# Nanobody variants against a TRASH domain protein

The target is a TRASH domain-containing protein from Sulfodiicoccus acidiphilus.

Target sequence: MVEGSGCALCGASWGNVWRDVEGTRLFFCCEVCAVGFTNFVERAKRDAGWSKVDRVRIVGDFRGRKGSVESGGERRVYFFTLNSDGSLRTFLRTE

Starting nanobody: QVQLQESGGGLVQPGGSLRLSCAASGTIYTYSFNGWYRQAPGKERELVASIYGELLEFYAESVEGRFTISRDNVKNTLYLQMNSLKPEDTAMYYCRDGHSGSWGQGTQVTVSS

Predicted starting complex, target first:
Amino acid sequence: MVEGSGCALCGASWGNVWRDVEGTRLFFCCEVCAVGFTNFVERAKRDAGWSKVDRVRIVGDFRGRKGSVESGGERRVYFFTLNSDGSLRTFLRTE
Amino acid sequence: QVQLQESGGGLVQPGGSLRLSCAASGTIYTYSFNGWYRQAPGKERELVASIYGELLEFYAESVEGRFTISRDNVKNTLYLQMNSLKPEDTAMYYCRDGHSGSWGQGTQVTVSS
């Protein structure tokens, strides 16, 4: 099995899910991570009133993640966790 | 065919810095030539940092704020800047191209007092 490029959300080196998000092709180990990342980005856009996200930086794991997002020179940081189906369980702006 | 060559490892004291490079030969795609991994003795190989186009950087929590990944798409070279090194960072460091499945042979980083 061809291993992936490191899951964009959890870092796993296996899987086969590819998704275009914000104009960039991303690799995910599974559908839950793909849905979870997409949910995070879309929720951040709604919270900030942004139409797009230019950059994302993710740190952490299923116990809690810090997601830094940028759009048009503005930056926000959120803490978030996911349910087992990829929906957001926790979503809090921390910066 | 993709061949990967890591370099820049070495012996360094705690608090020190190293810059790893991974030069790729062959056909490279930015969506899959994107990750640094490490393996310490007796442990499984783990993703340390990855970069996805110009959109996303991922970091393991243990290296946040200390390591920075970057890529030079003209030179087909992936970099890992490692600052504030700790003994627990001691490992063989590998780059990977996900499209071909290729790994480099690795470069040893040893952080010891």

All structures and binding effects here come from computation, not experiment. Numbering is sequential along each chain rather than by an antibody scheme.

The site spans the target's N-terminal loop (Glu3 to Gly11), a strand around Leu26, helical Phe37 and the strand from Asp54 to Val59. The binder's CDR2 pairs with that last strand through backbone hydrogen bonds, while CDR1 and CDR3 reach the loop. Each variant is compared with the reference, the best design so far, and all substitutions are in the binder.

## Variant 1

L56I, Y59G, R96D and G98V alter CDR2 and CDR3. Leu56 sits among target Ala8, Leu26, Phe37, Val56 and Ile58, and Tyr59 lies against target Arg57. Arg96 forms a salt bridge with target Glu3, which Gly98 grazes.

Predicted binding is far weaker, with no reliable pose. Aspartate may repel Glu3 and glycine may loosen the paired strand, but the effects cannot be separated.

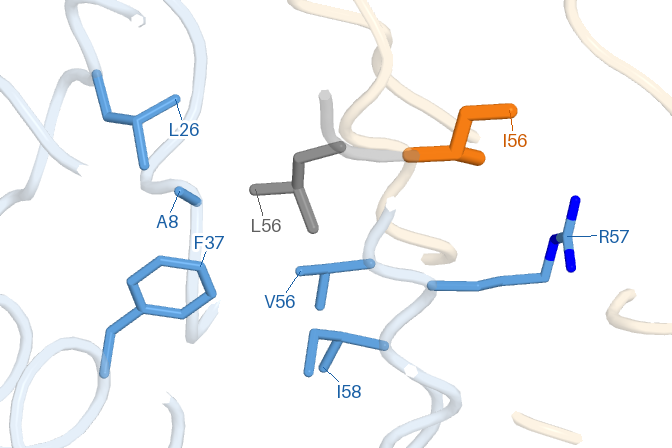
L56I overlaid on the earlier pose near target Leu26 and Phe37, with old side chains gray, new ones orange and target residues blue. Throughout, dashed lines are the polar contacts of just the one model drawn; the text goes by what most predictions agree on, which may be fewer bonds.

## Variant 2

This variant combines S32T, L55Y, E57I and Y59V. Ser32 brushes target Ser5, Leu55 contacts target Glu22, Thr24, Arg55 and Val56, and Glu57 and Tyr59 both meet target Arg57.

The predicted loss is large, and the placement is uncertain. Isoleucine cannot keep Glu57's salt bridge, which may contribute.

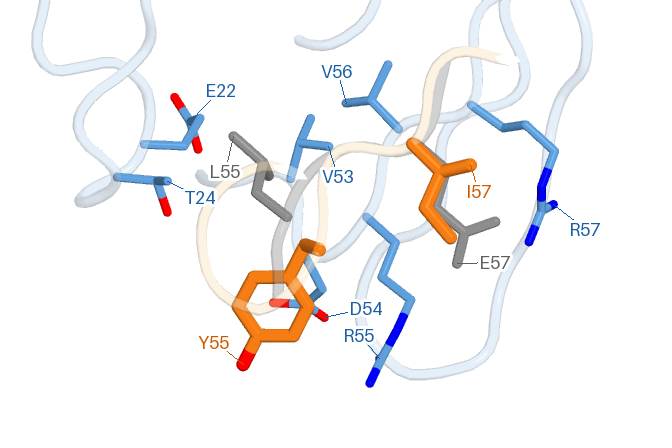
L55Y and E57I overlaid on the earlier pose, beside target Thr24, Arg55 and Arg57.

## Variant 3

Y52F and F58D change two aromatics. Tyr52 hydrogen-bonds to the backbone of target Gly6 and Cys7, and Phe58 rests against target Cys10 and Ile58.

The pair is predicted to weaken binding sharply, leaving no dependable pose. Losing the tyrosine hydroxyl or putting charge against nonpolar surface could each be costly.

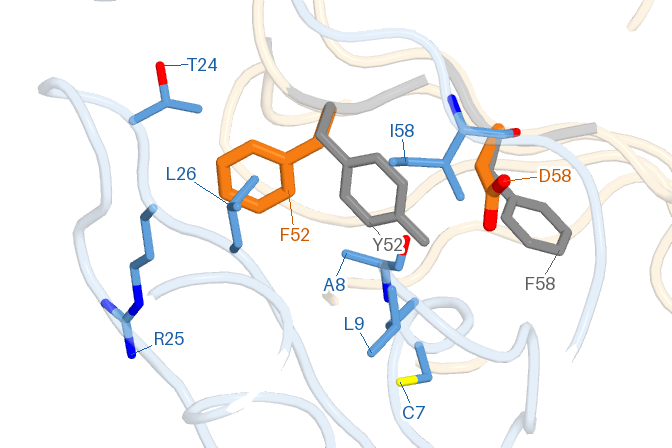
Y52F and F58D overlaid on the earlier pose, near target Cys7, Leu26 and Ile58.

## Variant 4

L55D replaces the leucine beside target Glu22 and Thr24, and Y59F removes the hydroxyl from the ring against target Arg57.

Predicted binding is much weaker, and no clear pose emerges. Repulsion between Asp55 and target Glu22 is one possible cause.

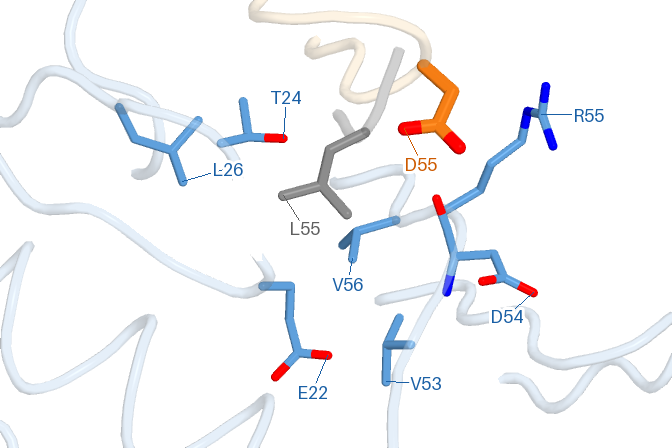
L55D overlaid on the earlier pose, among target Glu22, Thr24 and Asp54.

## Variant 5

Y31F and S32Y come with L56G and F58L. Tyr31 touches target Trp18, Ser32 skims target Ser5, and Leu56 and Phe58 flank target Ile58.

A large predicted loss follows, without a trustworthy pose. Shrinking both CDR2 side chains probably leaves hydrophobic surface uncovered.

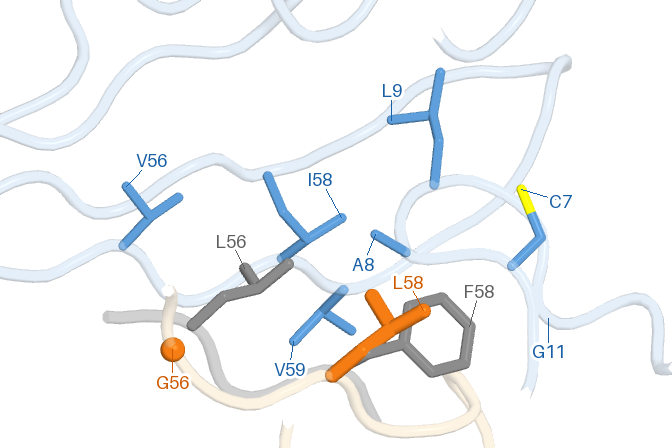
F58L and L56G overlaid on the earlier pose, near target Ala8, Val56 and Ile58.

## Variant 6

Y31H changes the ring against target Trp18, and F58W enlarges the one against target Cys10 and Ile58.

Predicted binding is stronger, and this variant becomes the reference. His31 keeps the Trp18 contact. Trp58 additionally reaches target Leu9 and Gly11 and hydrogen-bonds to the Leu9 backbone, while Tyr52 gains contact with target Phe27. The indole's broad face and NH donor plausibly suit this loop, although F58W is not tested alone.

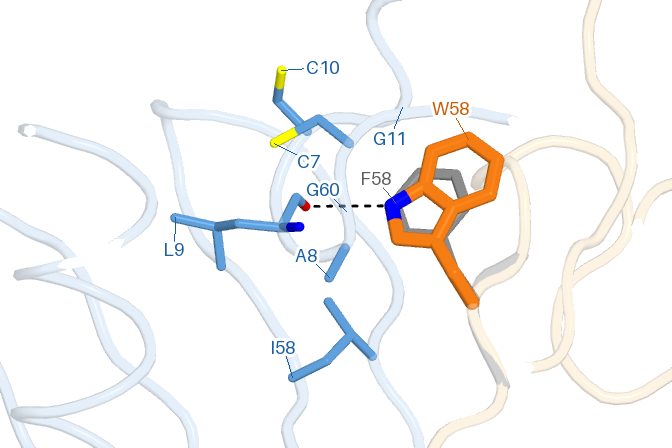
F58W beside target Leu9, Cys10, Gly11 and Ile58.

## Variant 7

L56I and E57Y change neighbors. Leu56 contacts target Ala8, Leu26, Phe37 and Val56, while Glu57 now forms salt bridges with target Arg55 and Arg57.

Predicted binding is far weaker, with no convincing pose. Tyrosine gives up the charge pairing, and isoleucine's branch near the backbone may fit the hydrophobic patch poorly.

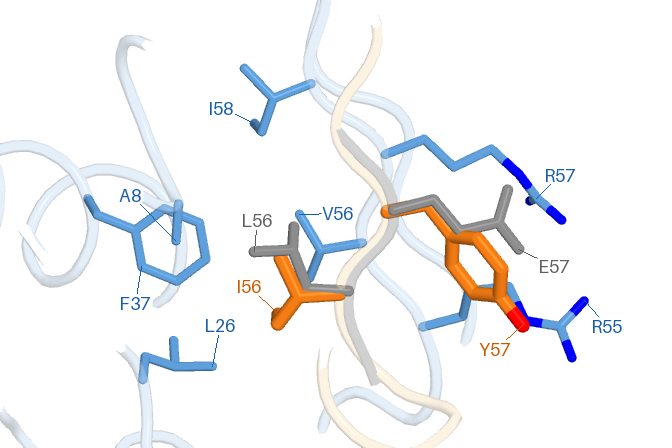
E57Y and L56I near target Arg55, Arg57 and Phe37.

## Variant 8

The substitutions are H31N, F33W, L55Q and L56F. His31 touches target Trp18, and Phe33 has no lasting contact. Leu55 lies along target Glu22, Thr24, Leu26 and Val56, with Leu56 in the hydrophobic patch.

Together they give a predicted gain and form the new reference. Asn31 leaves Trp18, but Trp33 covers target Gly4 to Gly6. Gln55 hydrogen-bonds to target Thr24 and the Asp54 backbone. Phe56 trades target Ala8 for Val21 and Thr24, and Tyr52 bonds to the target's Phe27 backbone. Wider coverage and added hydrogen bonds likely share the credit.

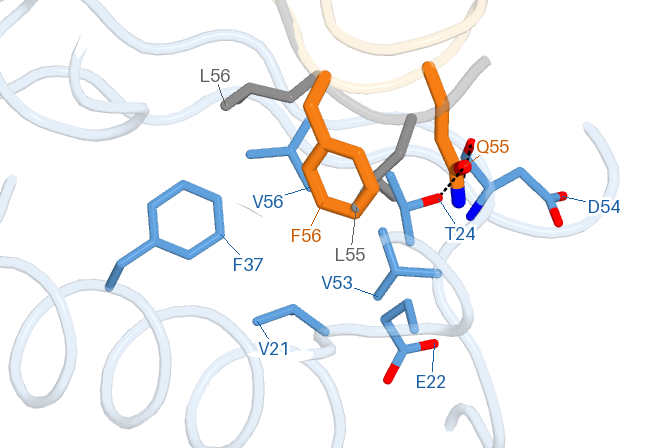
L55Q and L56F among target Val21, Thr24, Phe37 and Asp54.

## Variant 9

Next come E54L, E57D, Y59E and H99R. Glu54 grazes target Arg55, Glu57 pairs with both target arginines, Tyr59 lies over target Arg57 and Val59, and His99 touches target Val2.

The set is predicted to weaken binding greatly. Asp57 keeps both salt bridges, but Glu59 loses the Arg57 contact and Arg99 only skims the target's N-terminus. Reduced packing may matter, though it hardly explains so large a drop.

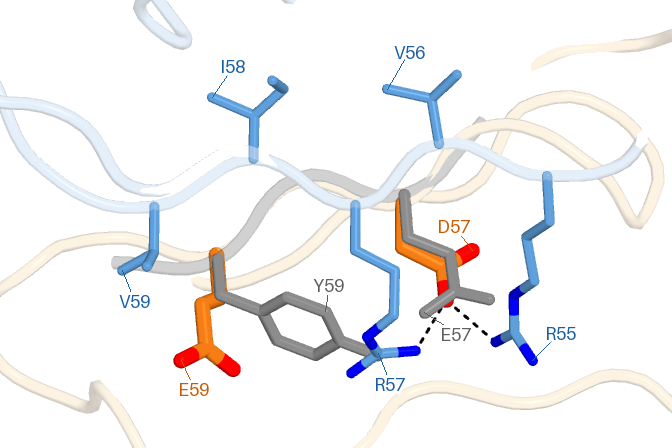
E57D and Y59E along target Arg55, Arg57 and Val59.

## Variant 10

Y29D, S32G, N34L and G101N replace residues with no persistent target contact in the reference.

Predicted binding is stronger, so all four are carried forward. The only new contact is a faint one between Asn101 and target Gly4, too little to explain the gain.

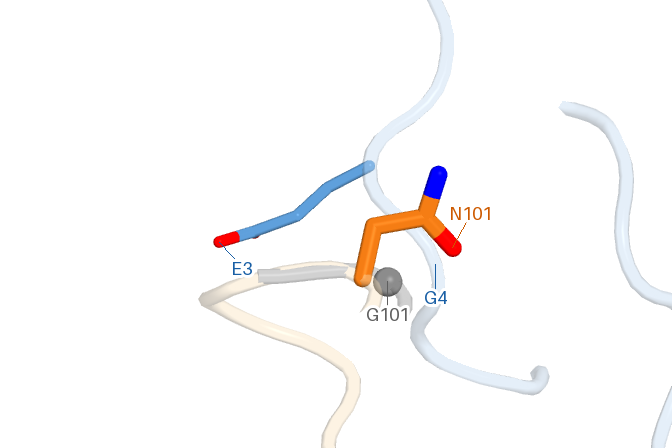
G101N near target Glu3 and Gly4.

## Variant 11

Q55L and F56L restore the starting leucines, alongside W58N and H99Y. Gln55 bonds to target Thr24 and Asp54, Phe56 occupies the hydrophobic patch, Trp58 covers target Leu9 to Gly11, and His99 brushes target Glu3 and Ser5.

Predicted binding is essentially unchanged, and the reference stays. The leucines make nonpolar contacts, and Asn58 bonds to the target's Ala8 backbone. Tyr99 and Tyr59 gain backbone hydrogen bonds with target Gly4 and Gly60, respectively. These may offset the lost contacts, including Trp58's packing.

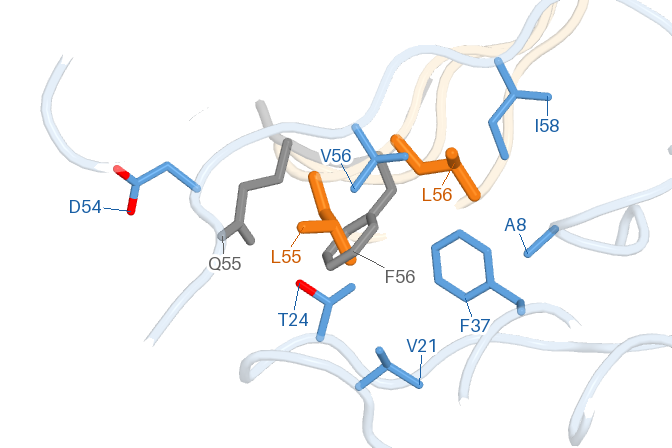
Q55L and F56L near target Ala8, Thr24, Phe37 and Val56.

## Variant 12

E57D shortens the acid between target Arg55 and Arg57. G98N replaces a glycine whose backbone bonds to target Gly4.

The result is a predicted loss. Asp57 retains both salt bridges, whereas Asn98 touches target Ser5 and loses the backbone bond, and Arg96 stops packing against Gly4. This suggests that a side chain at 98 disturbs CDR3's close approach, though the shorter acid may also contribute.

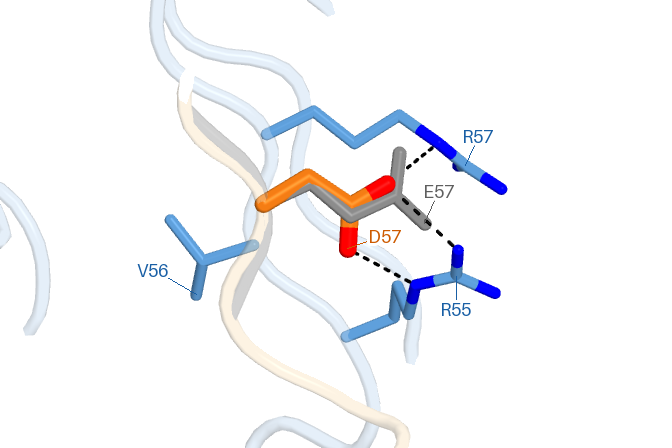
E57D beside target Arg55, Val56 and Arg57.

## Variant 13

F56V, W58T, Y59M and G98Q replace three aromatics and a glycine. Respectively, these contact the target's hydrophobic patch, Leu9 to Gly11, Val59 and Gly4.

Predicted binding is far weaker, and the pose is unresolved. Valine and threonine probably cover too little of the surface the rings occupied.

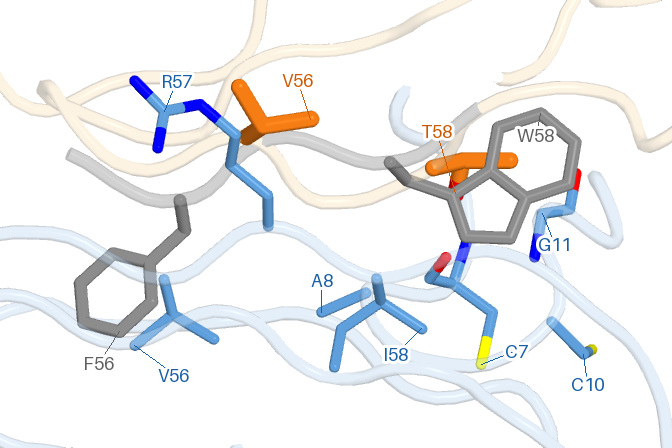
W58T and F56V overlaid on the earlier pose, near target Cys10, Val56 and Ile58.

## Variant 14

R96W and G98M change two CDR3 residues that hydrogen-bond to the target's Gly4 backbone.

They bring a large predicted loss. Trp96 lies against target Glu3 and Gly4, and Met98 against target Ser5 and Trp18, but both hydrogen bonds disappear. Added bulk seems a poor replacement for them.

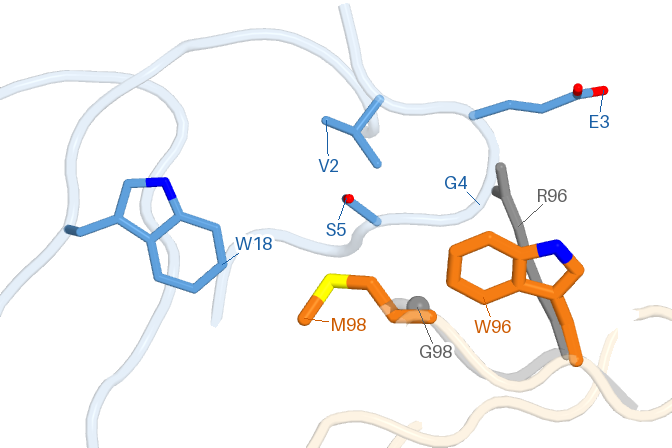
R96W and G98M near target Glu3, Gly4, Ser5 and Trp18.

## Variant 15

Y52P accompanies G98D. Tyr52 bonds to the backbone of target Gly6 and Phe27 and contacts Ala8, Leu26 and Phe27. Gly98 bonds to target Gly4.

This pair is predicted to weaken binding. Pro52 retains only Ala8, and Asp98 merely grazes target Ser5. New bonds from Trp33 and Tyr37 to the target loop apparently fail to compensate.

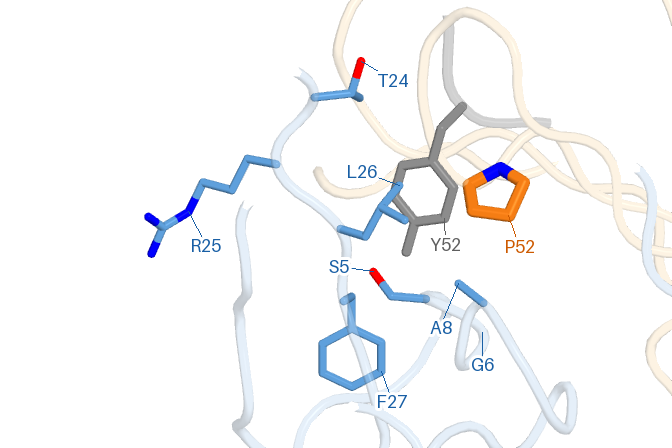
Y52P near target Gly6, Ala8, Leu26 and Phe27.

## Variant 16

Y59R replaces the ring against target Val59, and R96G removes the side chain against target Gly4.

Predicted binding is much weaker. Arg59 keeps the backbone bond to target Ile58 but loses Val59, and Gly96 has no stable contact. Either loss could matter, as could positive charge near target Arg57.

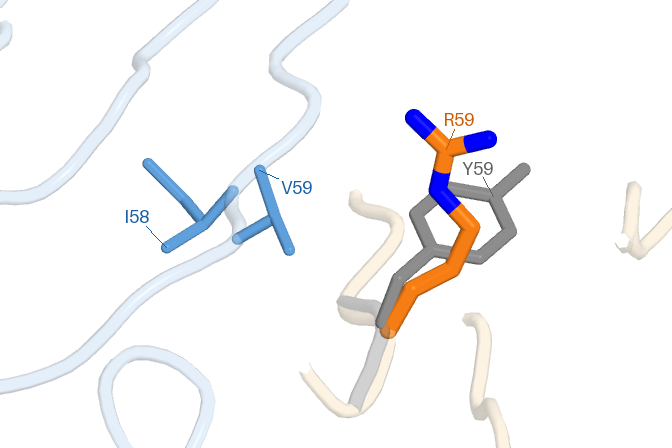
Y59R beside target Ile58 and Val59.

## The final design

Variant 10 is the best overall, with a confidently modelled interface and far stronger predicted binding than the start. It carries Y29D, Y31N, S32G, F33W, N34L, L55Q, L56F, F58W and G101N.

Final sequence: QVQLQESGGGLVQPGGSLRLSCAASGTIDTNGWLGWYRQAPGKERELVASIYGEQFEWYAESVEGRFTISRDNVKNTLYLQMNSLKPEDTAMYYCRDGHSNSWGQGTQVTVSS

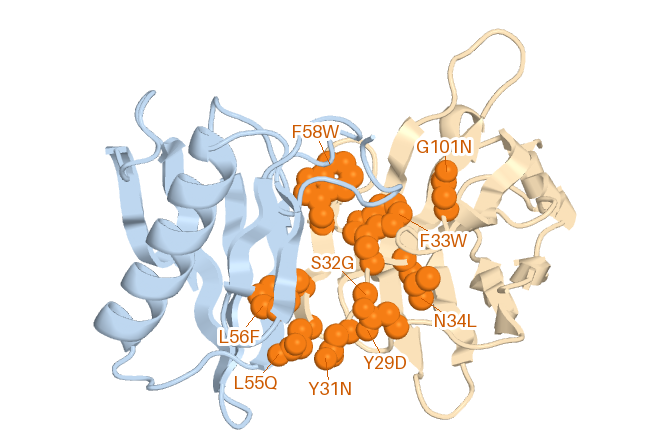
The final complex, with the target pale blue, the binder pale orange and side chains that differ from the start as orange spheres.

## What the target wants

Every variant changes several positions, so individual preferences are inferred. The predictions favor a CDR2 strand paired with target Val56 and Ile58. Along it, they favor glutamine or leucine at binder position 55, phenylalanine or leucine at 56 against target Phe37, glutamate at 57 between the target arginines, and tyrosine at 59 over target Val59.

For the target's N-terminal loop, they favor broad side chains and hydrogen bonds to its backbone: binder Trp33, Tyr52, Trp58 and Arg96, with glycine at 98. Asparagine at 58 is tolerated in one combination.

The predictions argue against small or beta-branched residues at 56, an acid at 55 or 58, and replacing Tyr52, Glu57, Tyr59, Arg96 or Gly98. Every variant with such a change shows a predicted loss.